Substitutions in a minibinder against a Vgr OB-fold protein

The starting design is a 70-residue, three-helix minibinder that sits against loops and strands of its target, a Gp5/Type VI secretion system Vgr protein OB-fold domain-containing protein from Mycobacteriaceae. All structures and outcomes here come from computation, not from experiment.

Target sequence: MTNERVFGVYRGLVVENIDPEPAGRIKIRLADAAGDRMLWAPIAQPVVSVAQEVPAVGAEVLVAFEAGDPNFPYVIGGLWREPPIPAVRTLTLPSGHQVVIDEPAQEVRLLHPNGTEIVLESNGGVTITAPMVDVRAAAANFSGTVTCTTMVATSGVVSPSYTPGVGNVM

Starting design: MSKEERNRLLYAKLKAIVEELARTLPLTDNPAEVVAAEMAKLPLSQEEREFFEDQQNLFFREFRAVQRAR

Structure prediction before any mutation:
Amino acid sequence: MTNERVFGVYRGLVVENIDPEPAGRIKIRLADAAGDRMLWAPIAQPVVSVAQEVPAVGAEVLVAFEAGDPNFPYVIGGLWREPPIPAVRTLTLPSGHQVVIDEPAQEVRLLHPNGTEIVLESNGGVTITAPMVDVRAAAANFSGTVTCTTMVATSGVVSPSYTPGVGNVM
Amino acid sequence: MSKEERNRLLYAKLKAIVEELARTLPLTDNPAEVVAAEMAKLPLSQEEREFFEDQQNLFFREFRAVQRAR
Repeated sequence: MTNERVFGVYRGLVVENIDPEPAGRIKIRLADAAGDRMLWAPIAQPVVSVAQEVPAVGAEVLVAFEAGDPNFPYVIGGLWREPPIPAVRTLTLPSGHQVVIDEPAQEVRLLHPNGTEIVLESNGGVTITAPMVDVRAAAANFSGTVTCTTMVATSGVVSPSYTPGVGNVM
Repeated sequence: MSKEERNRLLYAKLKAIVEELARTLPLTDNPAEVVAAEMAKLPLSQEEREFFEDQQNLFFREFRAVQRAR
């Protein structure tokens, strides 16, 4: 039996991905280690907290050991063997604020817990649902038709052509 | 009971034991050695012992976390 330090980075295979305490730890096999060592490891995350995706069983990962101690591995990254599959990726904060990228539905959504949302839809549309939209810019350009219930122009309306409404010419 | 639910219950039980050991034993630079030795002394069922051995390094980490917080 050796008490060797295990320095550097090792390739491992995910053999179990259901943590007995739901903390996102995974069980890995280090194929180049004597005796087919199997260890549970937490997954290192970016410094900023995000929704964690747990690698699938059979995925390849990179493993490093804390100060070379063979009992304290960390998964520090994944290795892609194939192009990524379509997925729903969600950034959700405890407050309920969300950013959702939904590849199967072909949507991107920004969601506020109060119900305000912006959606890039699969049909190419953009839907904004809010009690008010405040546009602060030196200019706003619309290449197509603008339809609204009521228009209030506080200074003026300039058009090379127009069609007056029923009952009034202004 | 699902296997996942059974594993969760086993983990919770063994974690509580390991955390109590970590609170009561002297501080150590070698949590793996201490946990392995102390858990071998306990009258664990065969299922509990097999589960502990299959998950050993998780319990070393749990022990160390508690001792570092002392």

Helix 3 supplies most of the interface. Its Q55, N57 and L58 gather around the target's W40, while its F60 and R61 lie along the target's stretch from N71 to Y74. Salt bridges join binder D54 to target K27, binder E62 to target R25, and binder R64 and R68 to target E66. Helix 1 meets the target's I18, P20, E21 and R25, and helix 2 rests against the target's N71 and F72. Each step alters the working design, meaning the best binder so far.

Would D54N be a step backward for this binder? No, the prediction is more like standing still. The aspartate's salt bridge with target K27 gives way to a hydrogen bond from the binder's backbone to the same lysine. Binder N57 also gains a hydrogen bond to the backbone of target N71, while binder Q55 loses its close fit against target W40. These changes may roughly cancel, and the working design keeps D54.

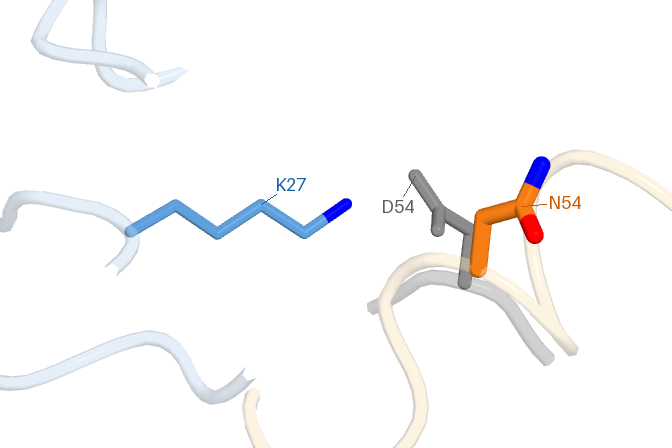
D54N beside target K27, with the old side chain in gray, the new one in orange and the target in blue. Throughout, dashed lines are the polar contacts of just the one model drawn; the discussion ignores those that don't recur across predictions.

Does A32I hurt binding? Yes, it is predicted to. Alanine and isoleucine both rest on target N71 from helix 2, but with isoleucine the neighboring binder P31 loses contact with target F72. The larger, branched side chain may hold this part of the helix away from the target's loop. A32 stays.

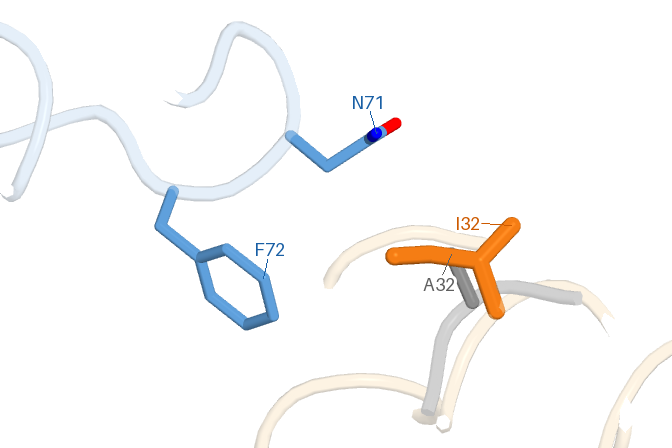
A32I with target N71 and F72.

Consider D54V. Does it raise, lower, or preserve binding to the target? It lowers predicted binding. Valine only grazes target K27 and M38, and no polar contact replaces the salt bridge. Since asparagine is tolerated here, position 54 seems to need some polar link to the lysine more than a negative charge. The substitution is dropped.

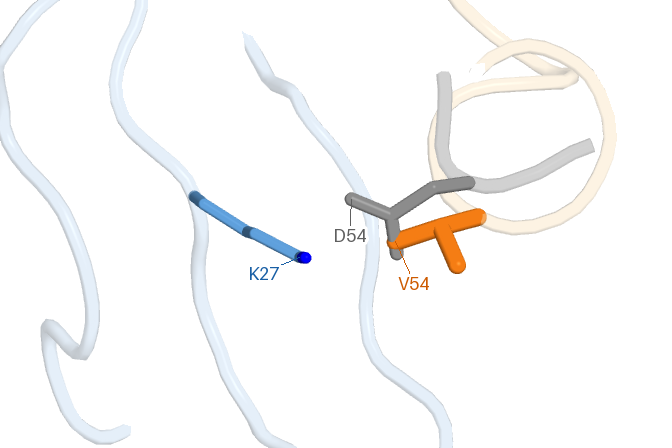
D54V next to target K27.

Would E4L/F60L set the binder back? Yes, modelled binding worsens. On helix 1, glutamate lies against target I18, which leucine hardly reaches. On helix 3, L60 keeps the phenylalanine's contact with target N71, but binder P31 parts from target F72. Losing the aromatic ring may loosen that corner, although the two effects cannot be separated. Neither substitution is kept.

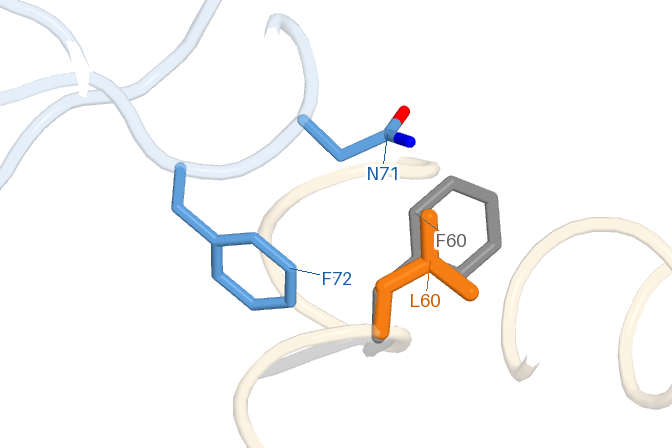
F60L with target N71 and F72.

Does A32Y/L58I hurt binding? Yes, and the predicted loss is large. In the working design, A32 touches target N71 and L58 nestles among target P20, R25 and W40. The variant cannot be placed reliably on the target, so its contacts are unknown. Crowding by tyrosine would fit the result for A32I, but L58I may share the blame. The pair is discarded.

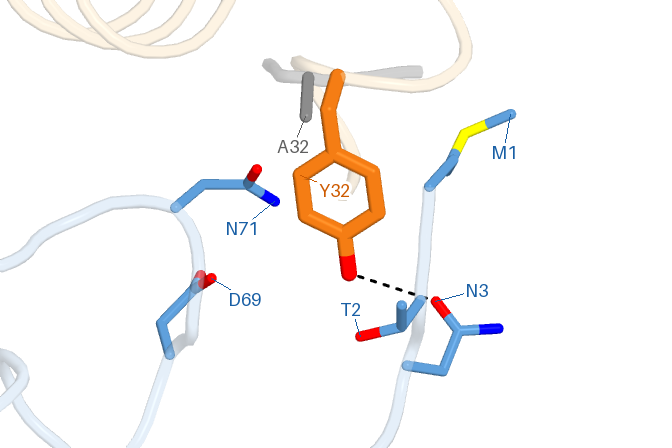
A32Y with target M1, T2, N3, D69 and N71.

Consider R64Y. Does it raise, lower, or preserve binding? It lowers computed binding. Tyrosine still leans on target F72, but it cannot replace the arginine's salt bridge with target E66. A helical turn away, binder R61 also loses its hydrogen bond to the backbone of target P73. Positive charge appears useful at position 64, and arginine remains.

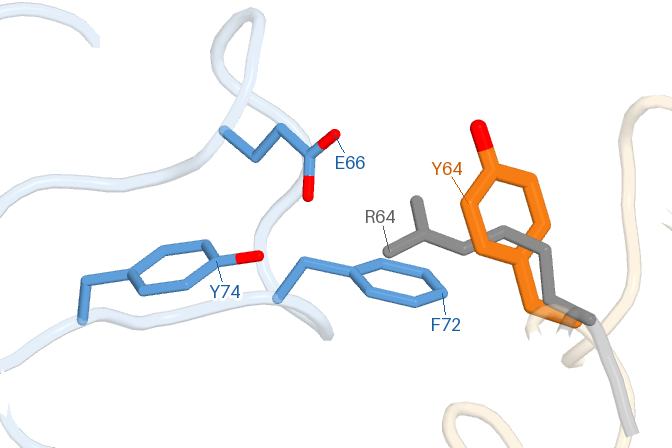
R64Y among target E66, F72 and Y74.

Would N57T/R61F be a step backward? No, it is a predicted step forward. Threonine preserves the asparagine's hydrogen bond to the backbone of target W40, while its packing shifts from target L39 and W40 to N71 and P73. Phenylalanine gives up the arginine's hydrogen bonds to target Y74 and the P73 backbone, and settles against P42, F72, P73 and Y74. A patch of prolines and aromatic rings plausibly suits a nonpolar ring better than a charged group, though neither substitution is tested alone. Both enter the working design.

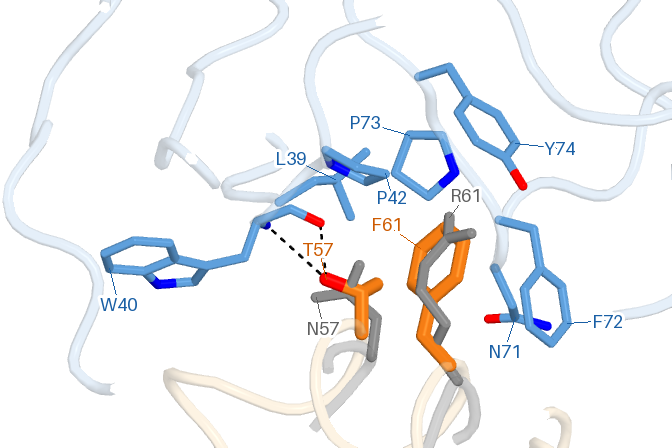
N57T/R61F with target L39, W40, P42 and N71 through Y74.

Does E4Q hurt binding? No, predicted binding is essentially unchanged. Glutamine lies against target I18 just as glutamate does. The two have similar length and shape, which suggests that charge matters little to this contact. The working design retains E4.

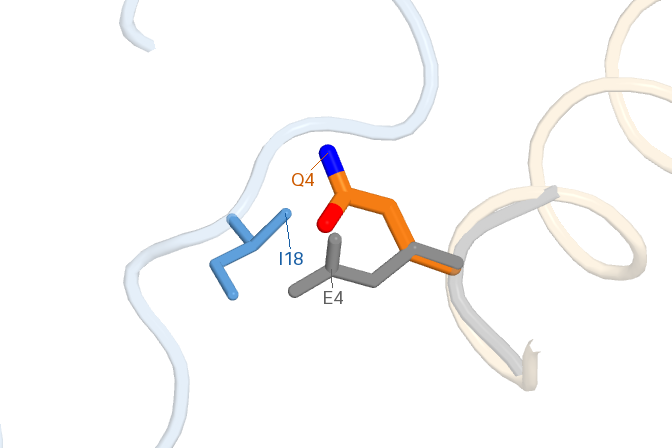
E4Q beside target I18.

Consider E50D. Does it raise, lower, or preserve binding? It preserves it in the model. Position 50 is on helix 3, but neither acid makes a lasting contact with the target, so shortening the side chain probably has little to disturb. E50 stays.

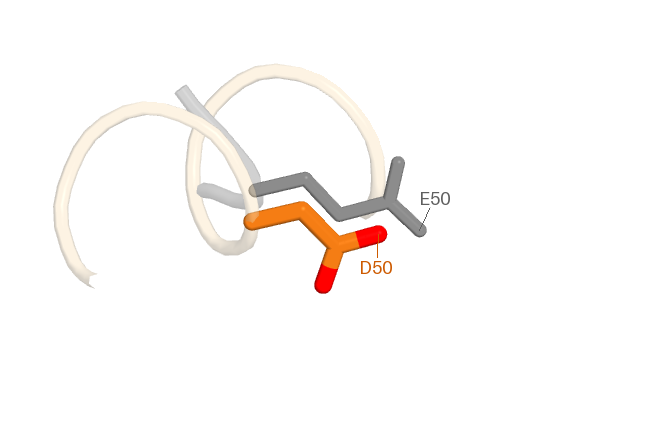
E50D, with no target residue close enough to be drawn.

Would T57F/F61I be a step backward? Yes, predicted binding worsens greatly. The pair replaces both the threonine that bonds to the backbone of target W40 and the ring that fills the patch around target P42 and Y74. No dependable placement emerges for the variant. Phenylalanine may be too bulky so near the target's backbone, isoleucine may cover the patch poorly, or both. T57 and F61 are retained.

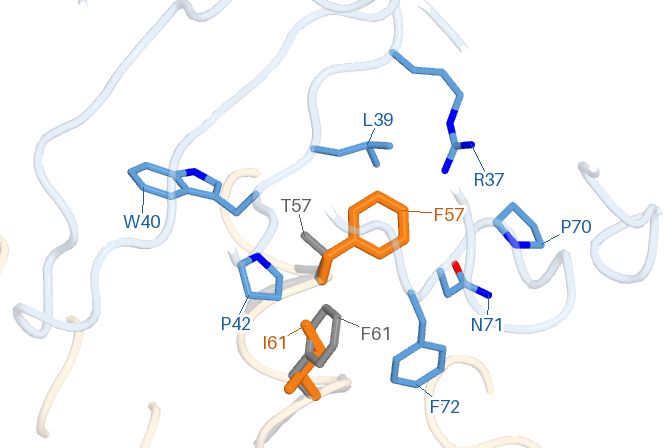
T57F/F61I laid onto the earlier design's pose, with target R37, L39, W40, P42, P70, N71 and F72.

Does R8K/K15E hurt binding? Yes, computed binding weakens. On helix 1, R8 rests against target P20, which lysine only brushes. K15E turns a salt bridge with target E21 into a meeting of negative charges. Binder E62 also loses its bridge to target R25, although close approaches of like charges disappear between binder D54 and target E16 and between binder E62 and target E21. Repulsion at position 15 is a likely contributor, but it is not isolated. The pair is dropped.

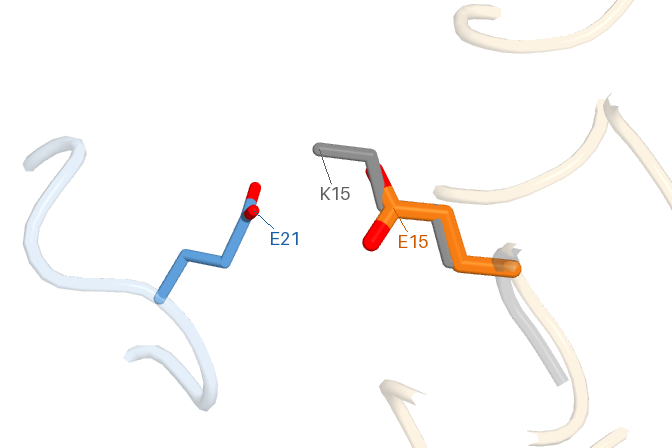
K15E next to target E21.

Consider R68G. Does it raise, lower, or preserve binding? It is predicted to lower it. Near the end of helix 3, arginine forms a salt bridge with target E66, whereas glycine has no side chain to offer. The lost attraction may explain the result, and glycine's tendency to fray helices could add to it. R68 stays.

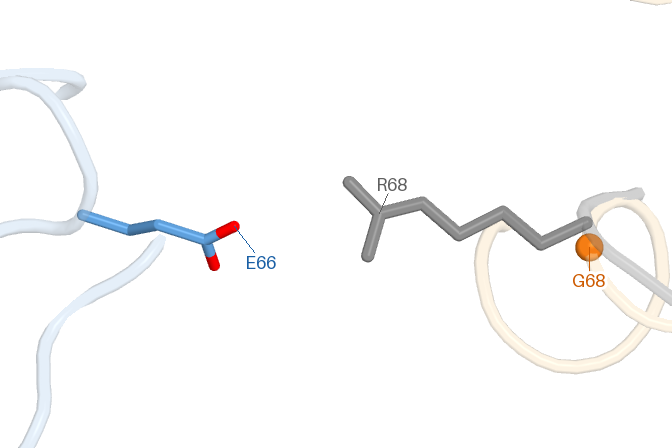
R68G with target E66.

Would L58I/F60M set the binder back? Yes, modelled binding worsens. Isoleucine keeps the leucine's contacts with target R25 and W40 but misses P20. Methionine meets target N71 and F72, as F60 does in the working design, yet binder P31 and A32 lose their hold on that loop. A new hydrogen bond from binder Y11 to target E21 is apparently not enough to compensate. Both variants that replace F60 lose the P31 contact, hinting that the ring helps seat helix 2, but each carries another substitution. L58 and F60 remain.

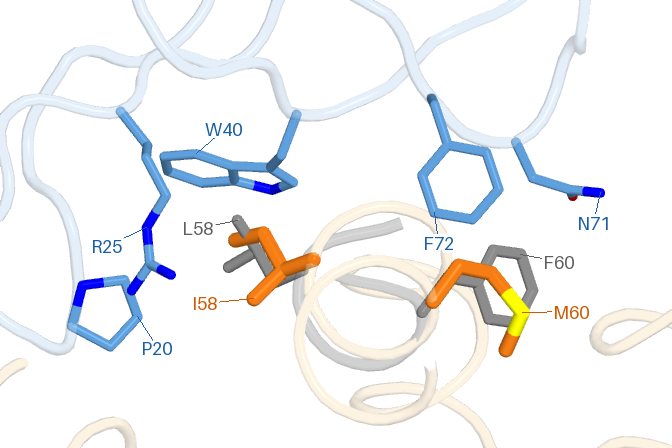
L58I/F60M with target P20, R25, W40, N71 and F72.

Does Q55Y hurt binding? No, it is predicted to help. Glutamine touches target W40 and forms a hydrogen bond with it. Tyrosine gives up that bond but spans target W40 and P20, taking over the proline contact from binder L58. Binder K15 also fits more closely against target E21. The broad ring probably covers this nonpolar surface better than an amide can. Y55 joins T57 and F61 in the working design.

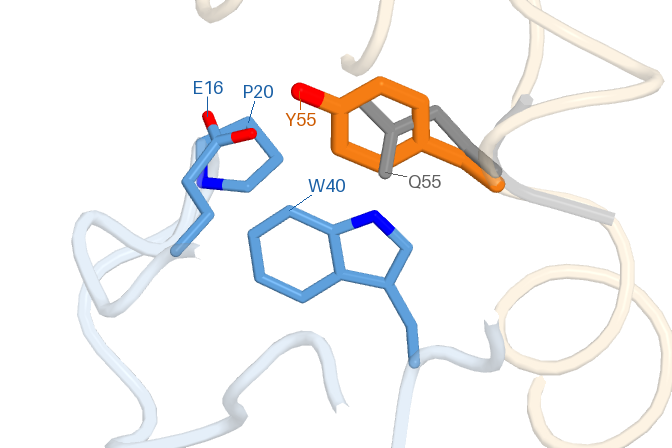
Q55Y with target E16, P20 and W40.

Consider L27P/A36E. Does it raise, lower, or preserve binding? It preserves predicted binding. Position 27 lies in a binder loop and position 36 in helix 2, and neither engages the target consistently before or after. The proline and the added charge seem tolerated there, but they are not carried forward.

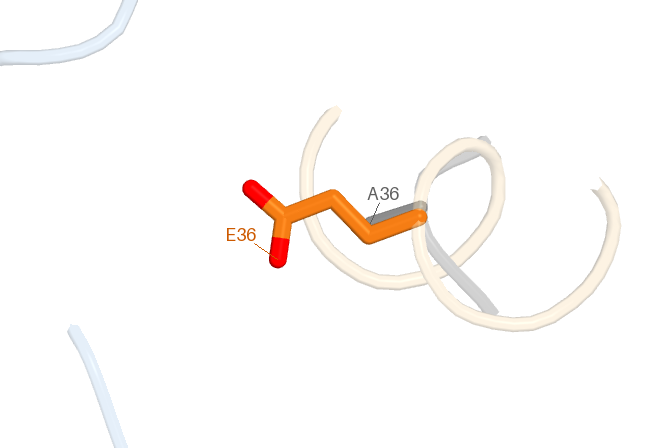
A36E, with no target residue near enough to show.

Would Y11R be a step backward? Yes, computed binding worsens. Tyrosine lies across target P20 and E21 and forms a hydrogen bond with target R25. Arginine keeps that packing and gains a salt bridge with E21, but it brings a positive charge close to R25. Meanwhile binder K15 loses its packing and salt bridge with E21, and binder E4 leaves target I18. The new bridge seems merely to displace an existing one while adding repulsion. Y11 stays.

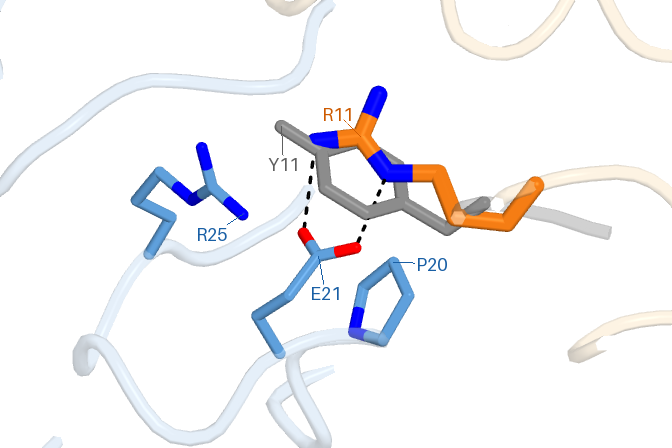
Y11R among target P20, E21 and R25.

Does A12K/D29E hurt binding? No, binding is expected to be essentially unchanged. Neither position 12 in helix 1 nor position 29 in the loop holds a steady contact with the target, with either side chain. Binder K15 loses its close fit against target E21 but keeps the salt bridge, apparently at little cost. The working design stays as it is.

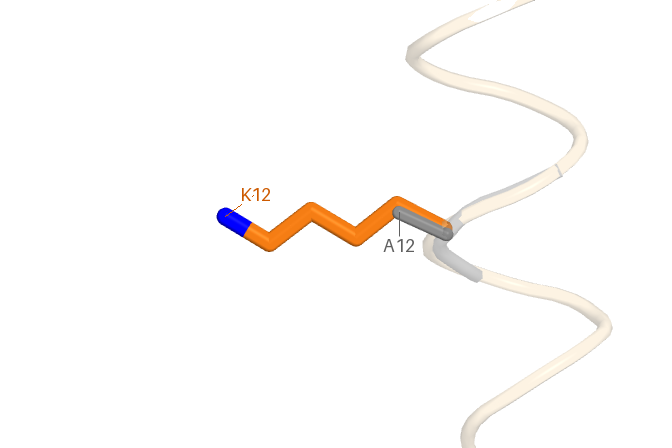
A12K, with no target residue close enough to be drawn.

Consider A12K/L27P. Does it raise, lower, or preserve binding? It preserves modelled binding. These helix 1 and loop positions again form no lasting contact with the target, and binder K15 again loses its packing against target E21. The result agrees with the earlier pairs containing these substitutions, and neither is adopted.

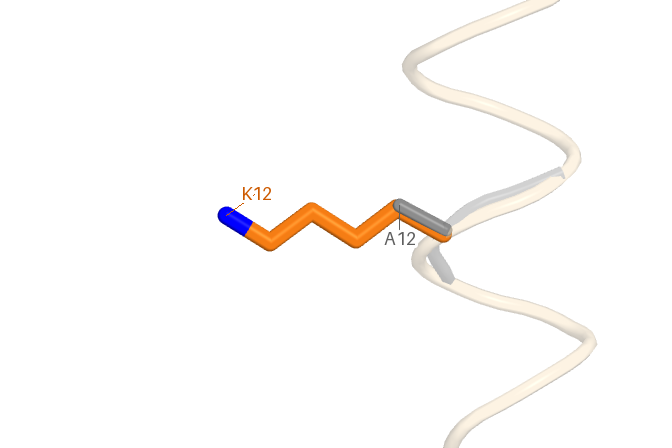
A12K in the A12K/L27P variant, with no target residue near enough to show.

The best design overall carries Q55Y/N57T/R61F, all on helix 3. Its predicted binding is far better than that of the starting design, and its interface is modelled with confidence.

Final design: MSKEERNRLLYAKLKAIVEELARTLPLTDNPAEVVAAEMAKLPLSQEEREFFEDYQTLFFFEFRAVQRAR

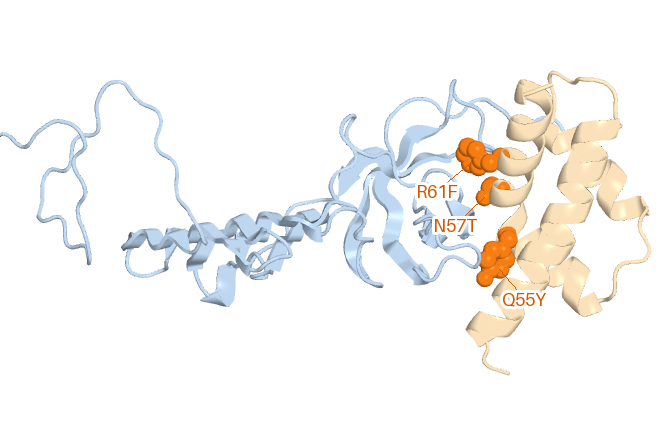
The whole final complex, with the target in pale blue, the binder in pale orange and the side chains that differ from the start as orange spheres.

The predictions favor a binder with a largely nonpolar center on helix 3. That means a tyrosine ring at 55 over target P20 and W40, and, as a pair, a small polar residue at 57 bonding to the W40 backbone with an aromatic ring at 61 against target P42, F72, P73 and Y74. They also favor keeping leucine at 58 and phenylalanine at 60, though that evidence comes only from paired substitutions, and a small side chain at 32 beside target N71.

Around this center, the predictions favor matched polar partners: a residue at 54 that keeps a polar link to target K27, arginines at 64 and 68 near target E66, tyrosine at 11 bonding to target R25, and probably lysine at 15 opposite target E21. The case for R68 rests on the glycine step, since its salt bridge is not among the final model's contacts. The changes they disfavor are added bulk at 32, valine at 54, a large residue at 57 combined with loss of the ring at 61, and new like charges beside target E21 or R25. The substitutions tried away from the interface, at binder positions 12, 27, 29, 36 and 50, bring no predicted gain.